Swapping residues in an antibody against an HxlR family regulator

The starting design is an antibody Fv whose heavy chain lies mainly against the helices of an HxlR family transcriptional regulator from Bacteroidota, while its light chain rests on the loops. All structures and binding changes here are computed from modelled interfaces, not measured.

Target: MQVVEIIMKEIKKRSGCPVSSSLDLFGDKWSLLIVRDLMYYKKCTYGDFLKSDEKIATNILAARLSTLEDAGIIVKLDHPESKVKFLYQLSEKGINLLPVLIEMYIWGEKYFMLSEHHIEFLKEIKKDKQAFIDKLTGKMKKAIVSK

Starting design: VH: DVQLQESGPSLVKPSQTLSLTCSVTGDVFFLDQWSWIRKFPGNRLEYMGYVQGSGGTDYNPSLKSRISITRDTSKNQYYLDLNSVTTEDTATYYCANLEDDYWGQGTLVTVSA VL: DIVLTQSPATLSVTPGNSVSLSCRASQSVSIFLHWYQQKSHESPRLLIKYTSRRASGIPSRFRGRGRGTRFRLSINSVETEDFGMYFCQQSLEDPHTFGGGTKLEIK

Computed backbone of the complex, before any changes:
């Protein structure tokens, strides 16, 4: 038990490439969507993640939340004594993924059809990308409950 | 550096739709949430719901069949529609950004025949 | 819905004395409990966010504490401008809910 937990938490790099190391943490279909939802809502329960349009399966969600927590990208905020609901927020490390998501959104605009809401959202980002990033980063950092 | 102002009728007849506008000036962020809260004559506060500038909404389930909160981001205006009002909807209505603690002055709406 | 029960409903105090207001939640809200003040003819004002974090510009005589289902707002050495209504509010679970309020009045 103890040795297995330690080994699983000490994920070894496949190479010295930071892109490769990043993909080891969030290179699946779901991890960056979890991060996206936390940037939009600032805090999410397990049930909130299940409501996303991509419809993540419960076993996949549990595994991805565990991996992101072990990597220090998200934090689990609460263990209420009388319930099983867990609340999640981005850590500062997780907040620093915001520029990555913004660039994915801008890249995707060039090649995919966007809904009206996403077109409007991108328009706001492009007014001043760095100001948008700085403002949202500040708001997320103010919402961090635990230090 | 953000100011909110509620506007709309002060008197609405039962069964009609109560419609209010929240006008926001200052440094408005696209992902901000603009909430409606009402205060009943007995000093009880009720959260009604919000709209984000991006268009997302959240409604108090007790009101969900009657409430609509919409926005016009080009005007920085946020709208409350409450359908089928009764005298029990008489209250002072506030718009607010609860995260940043900005509140309008409130507007009293009386529902009376 | 999470019900917030505030006690007492009314609290009479002589300026200079200290008071404590209670808020009890029907189920745990962790630390997502906030306190608002509303003076006569004014809009609500945030005093305490996340149980114990004073909002900007709030005097240190206001202190919050608690966790889970039991919360308190303390006001040390009440001043004349402190009289009015006090509400707790939870933001853990939708719908966000307010307590019934405590009226702080001059004795």

H: and L: mark the binder's heavy and light chains, and target residues have no prefix. Numbering runs sequentially along each chain, not by an antibody scheme.

In CDR-H1, H:Phe29, H:Phe30 and H:Leu31 cover a largely hydrophobic patch that includes Tyr40, Phe121, Phe132 and Leu136. Acidic heavy-chain residues pair with Lys42, Lys135 and Lys139, and the light chain gathers around Leu87 and Val145. Each candidate is compared with the template, the best design so far.

1. If you tried H:Leu31Val and L:Tyr50Gln, what would you anticipate for binding? A predicted decline. H:Leu31 nestles among Tyr40, Phe121, Phe132 and Leu136, whereas the shorter valine only grazes the last two. In CDR-L2, glutamine gives up the tyrosine's packing on Val145, and the pose shifts. Both swaps thin the hydrophobic contact, so either could be responsible.

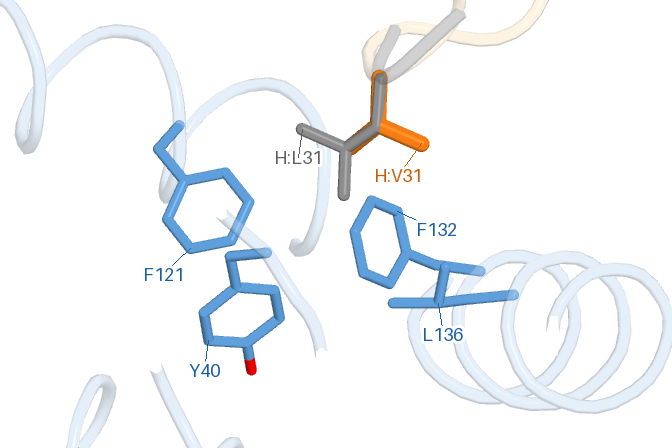
H:Leu31Val near Tyr40, Phe121, Phe132 and Leu136, with the old side chain gray, the new one orange and target residues blue. These views use one predicted model apiece and draw its polar contacts as dashes; the text goes by what most predictions agree on, which may be fewer bonds.

2. Would a candidate with H:Glu99Pro, L:Ser28Thr and L:Arg53Pro bind better or worse than the template? Far worse, the model predicts. It finds no reliable placement, so the new contacts are unknown. The prolines replace a salt bridge to Lys42 and hydrogen bonds to the backbone of Lys142 and Ile144, and may also distort their loops. L:Ser28 only brushes Pro80 to begin with.

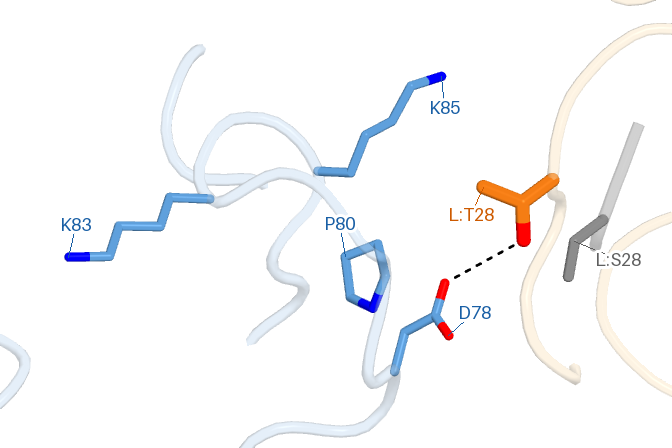
L:Ser28Thr near Asp78, Pro80, Lys83 and Lys85.

3. Do L:Gln27Phe and L:Ser28Leu strengthen the binder's hold? No, predicted binding stays roughly where it is. Neither residue at L:27 settles against the target. L:Leu28 reaches Glu81 and Ser82, but the framework's L:Arg67 loses its salt bridge to Asp78, perhaps offsetting the gain. The starting design remains the template.

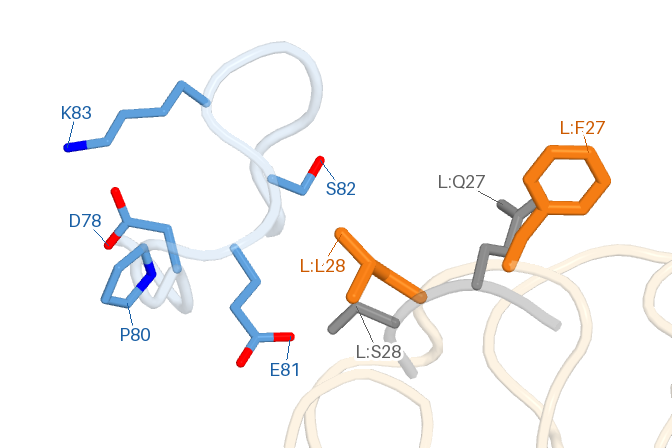
L:Ser28Leu and L:Gln27Phe near Asp78, Pro80, Glu81, Ser82 and Lys83.

4. How would binding shift with H:Ser54Phe and L:Asp94Arg? It is predicted to strengthen, and both swaps enter the template. In CDR-H2, a serine hydrogen-bonded to Tyr40 gives way to a ring lying among Tyr40, Tyr41, His117, His118 and Phe121, an aromatic setting that should suit it. In CDR-L3, arginine forms a salt bridge with Asp48, where aspartate has no steady partner. Either swap could account for the gain.

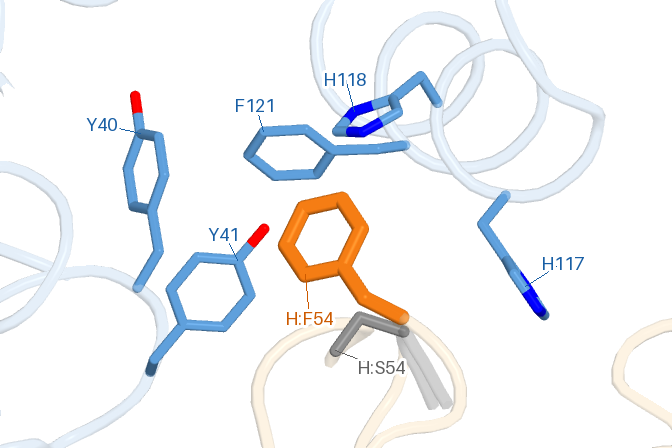
H:Ser54Phe among Tyr40, Tyr41, His117, His118 and Phe121, with the old binder laid onto the new pose.

5. Would H:Phe30Asn, H:Gly55Ser and L:Phe32Gln compromise the hold? Yes, according to the model. H:Asn30 hydrogen-bonds to Glu124 but gives up the ring's contact with Glu120. L:Gln32 leaves Leu87 and Val145 to bond with Thr45 and Asp48, H:Ser55 picks up Tyr41, and the binder repositions. The new polar contacts apparently do not repay the lost aromatic packing.

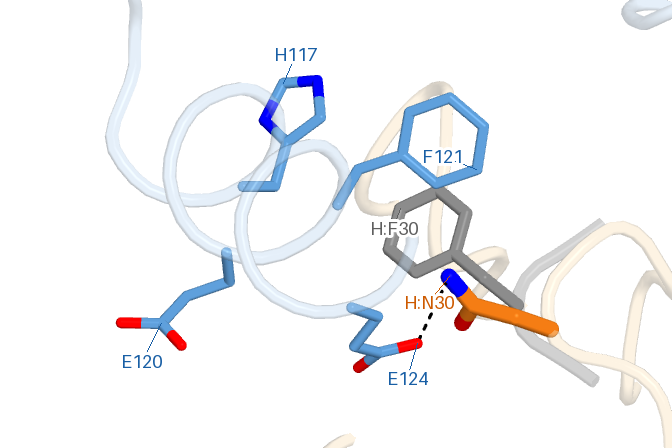
H:Phe30Asn near His117, Glu120, Phe121 and Glu124.

6. What would you expect from H:Gln33Leu with L:Leu92Val? Essentially no change in predicted binding, so neither is kept. Leucine rests against Lys42 as glutamine does. L:Val92 loses His79 but retains Leu87, which may be enough here.

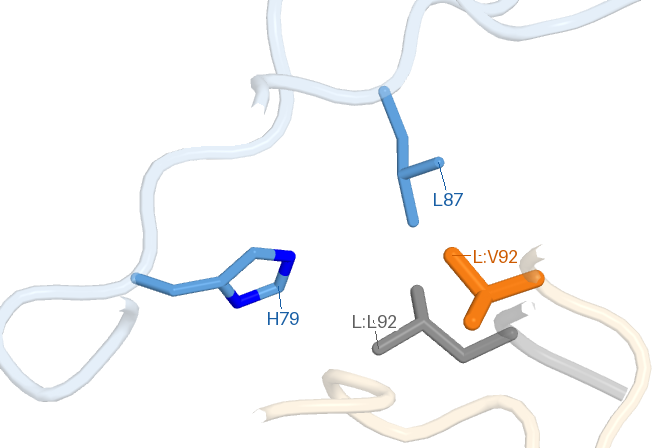
L:Leu92Val beside His79 and Leu87.

7. Would H:Gln52Met with L:Leu92Val bind better or worse than the template? Worse, in the prediction. H:Gln52 hydrogen-bonds to the backbone of Tyr40 and leans on Tyr41, while methionine only skims Tyr40. Nearby H:Phe54 slips off His118 and Phe121. L:Val92 again keeps only Leu87, as in the neutral candidate 6, which points tentatively to the methionine in this setting.

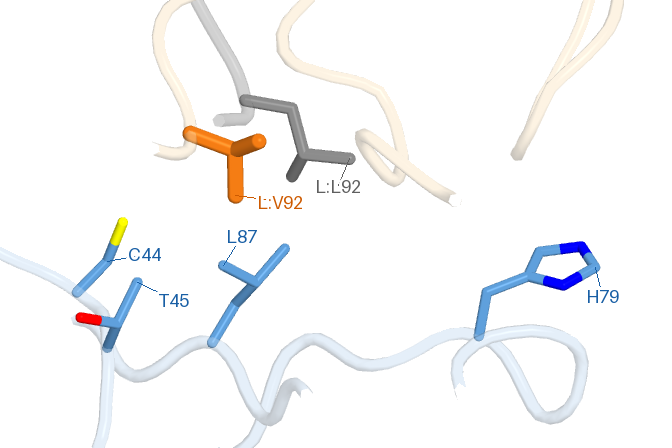
L:Leu92Val near Cys44, Thr45, His79 and Leu87.

8. Do H:Leu31Phe, H:Gln33Leu and L:Leu92Val strengthen the hold? No, modelled binding weakens. Only H:Leu31Phe separates this from candidate 6, where the other swaps make the same contacts, so it is the likely cause. The ring reaches Tyr40, Phe121, Phe132 and Leu136, and the contacts alone do not explain the decline. The site may simply fit leucine's shape better.

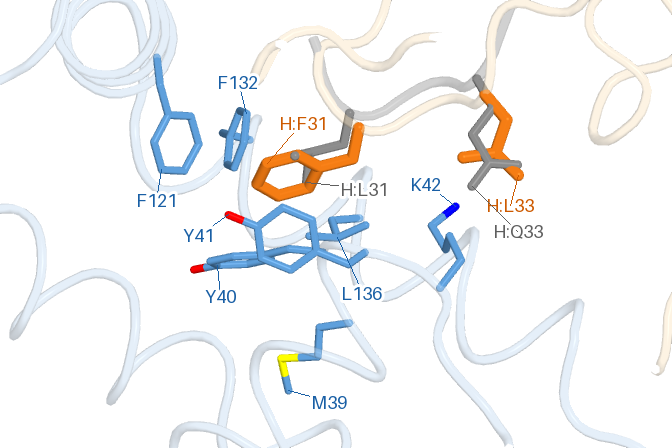
H:Leu31Phe and H:Gln33Leu near Met39, Tyr40, Tyr41, Lys42, Phe121, Phe132 and Leu136.

9. How would binding respond to H:Gly56Ile and L:Ser28Glu? It is expected to strengthen, and both join the template. Isoleucine lays a hydrophobic side chain on Tyr40 and Tyr41, where glycine offers none. L:Glu28 drops the serine's contacts with Pro80 and Glu81 and finds no replacement. Isoleucine is the more plausible contributor, though it is not tested alone.

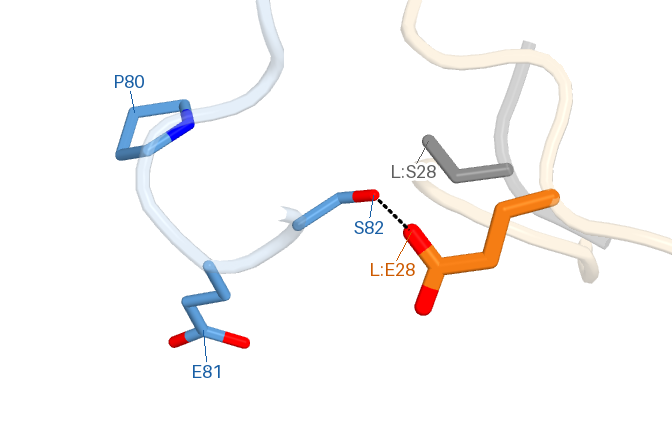
L:Ser28Glu near Pro80, Glu81 and Ser82.

10. Would H:Asp32Ser and L:Phe32Asp undermine the hold? Yes, the model predicts a large loss. Serine forfeits the salt bridge to Lys139. L:Asp32 gains one to Lys147 but abandons the ring's packing on Lys43, Leu87 and Val145. As in candidate 5, a polar residue seems a poor trade at L:32, although the heavy-chain swap may share the blame.

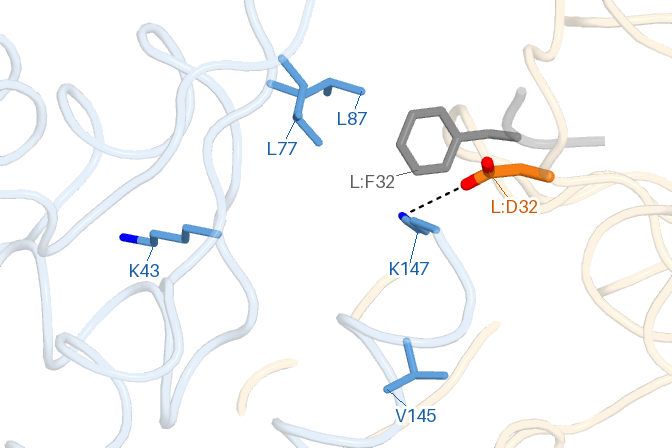
L:Phe32Asp near Lys43, Leu77, Leu87, Val145 and Lys147.

11. If you tried L:Ser30Phe, L:Glu93Asp and L:Pro95Val, what would you anticipate? A predicted improvement, and all three are carried forward. In CDR-L1, serine has no lasting contact, but phenylalanine spreads over Leu77, His79, Lys85 and Leu87. L:Asp93 loses the salt bridge to Lys85, and L:95 stays clear of the target. L:Gln27 now bonds to Lys85 and L:Glu28 to His79, while H:Glu99 releases Lys42. Covering the loop's leucines probably helps most.

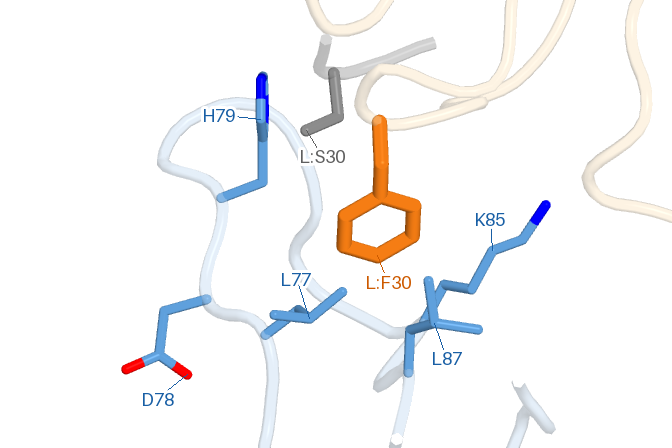
L:Ser30Phe against Leu77, Asp78, His79, Lys85 and Leu87.

12. Would H:Gln52Met, L:Ile31Val and L:Thr51Ala bind better or worse than the template? Better, the model says, and this becomes the template. Unlike in candidate 7, H:Gln52 now scarcely reaches Tyr40, so there is little to lose, and methionine settles on Tyr41. L:Val31 keeps the contact with Val145, and L:51 has none before or after. The methionine's value seems to depend on its surroundings, and its share of the gain is uncertain.

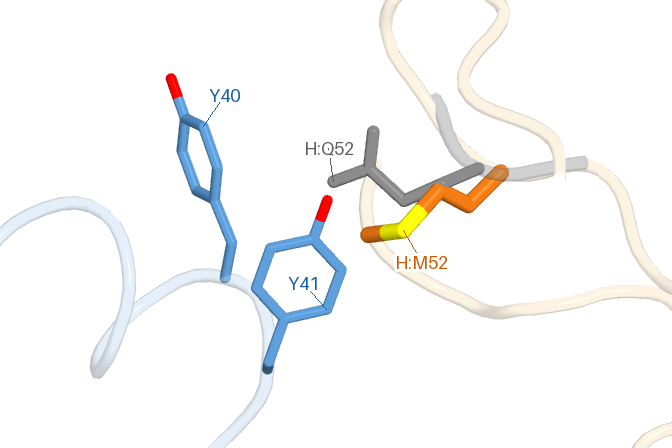
H:Gln52Met beside Tyr40 and Tyr41.

13. Do H:Gly55Phe, L:Phe30Val and L:Arg53Asn tighten the hold? No, predicted binding falls. H:Phe55 adds packing on His117 and His118, but L:Val30 keeps only a faint touch on Leu87 from the ring's broad footprint. L:Asn53 loses the hydrogen bonds to the backbone of Lys142 and Ile144. The shorter light-chain residues probably cost more than the new ring adds.

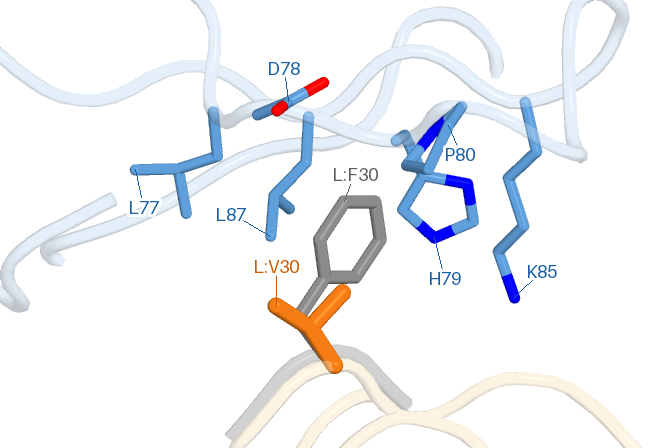
L:Phe30Val near Leu77, Asp78, His79, Pro80, Lys85 and Leu87.

14. How would binding shift with H:Asp100Ala and L:Glu28Leu? It is predicted to weaken sharply. Alanine removes the CDR-H3 salt bridge to Lys139. L:Glu28 by now lies along Pro80, Glu81, Ser82 and Lys85, hydrogen-bonding to the backbone of Glu81, while leucine loses that bond and touches only His79 and Lys85. Together with candidate 10, this suggests that Lys139 needs its acidic partners, though neither loss is isolated.

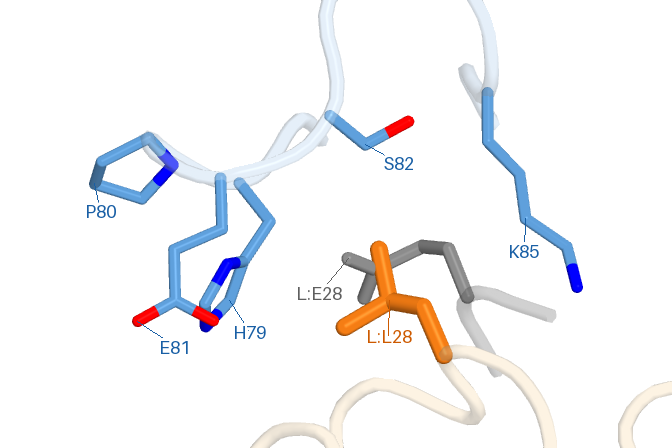
L:Glu28Leu near His79, Pro80, Glu81, Ser82 and Lys85.

15. Would L:Tyr50Ser and L:Leu92Val compromise the hold? Yes, severely in the model. Serine leaves the tyrosine's place on Ala143 and Val145 empty. L:Val92 stays against Lys85 and Leu87 but loses the backbone hydrogen bond to Lys43, and CDR-L1 loses bonds to Glu81 and Lys85. Candidate 1 also declines without this tyrosine, making it the leading suspect.

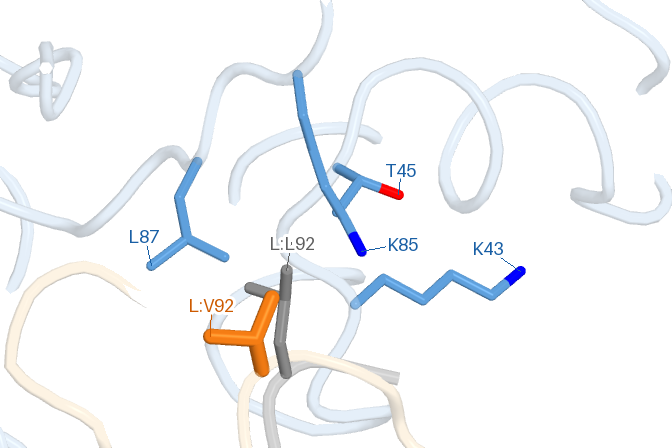
L:Leu92Val near Lys43, Thr45, Lys85 and Leu87.

The best design is candidate 12, which also inherits the swaps of candidates 4, 9 and 11. It is predicted to bind far better than the start, with a confidently modelled interface.

Final design: VH: DVQLQESGPSLVKPSQTLSLTCSVTGDVFFLDQWSWIRKFPGNRLEYMGYVMGFGITDYNPSLKSRISITRDTSKNQYYLDLNSVTTEDTATYYCANLEDDYWGQGTLVTVSA VL: DIVLTQSPATLSVTPGNSVSLSCRASQEVFVFLHWYQQKSHESPRLLIKYASRRASGIPSRFRGRGRGTRFRLSINSVETEDFGMYFCQQSLDRVHTFGGGTKLEIK

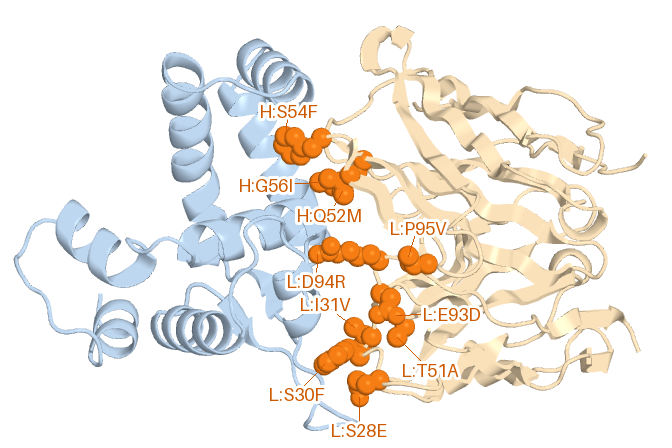
The whole final complex, with the target pale blue, the binder pale orange and side chains that differ from the start as orange spheres.

What does this target want from a binder? On its helices, the predictions favor aromatic rings at H:29, H:30 and H:54, leucine at H:31, and acids at H:27, H:32 and H:100 facing Lys135 and Lys139. Hydrophobic residues at H:52 and H:56 accompany gains, though methionine does so in only one setting and isoleucine's contacts do not persist. Arginine at L:94 complements Asp48.

On the loops, they favor rings at L:30, L:32 and L:50 to cover Leu77, Leu87 and Val145, with glutamate at L:28 and arginine at L:53 bonding to the target's backbone. They argue against shrinking those rings or making them polar, resizing H:Leu31, stripping Lys139 of its partners, and placing prolines at H:99 and L:53. Since the swaps come in groups, most of these preferences remain inferences.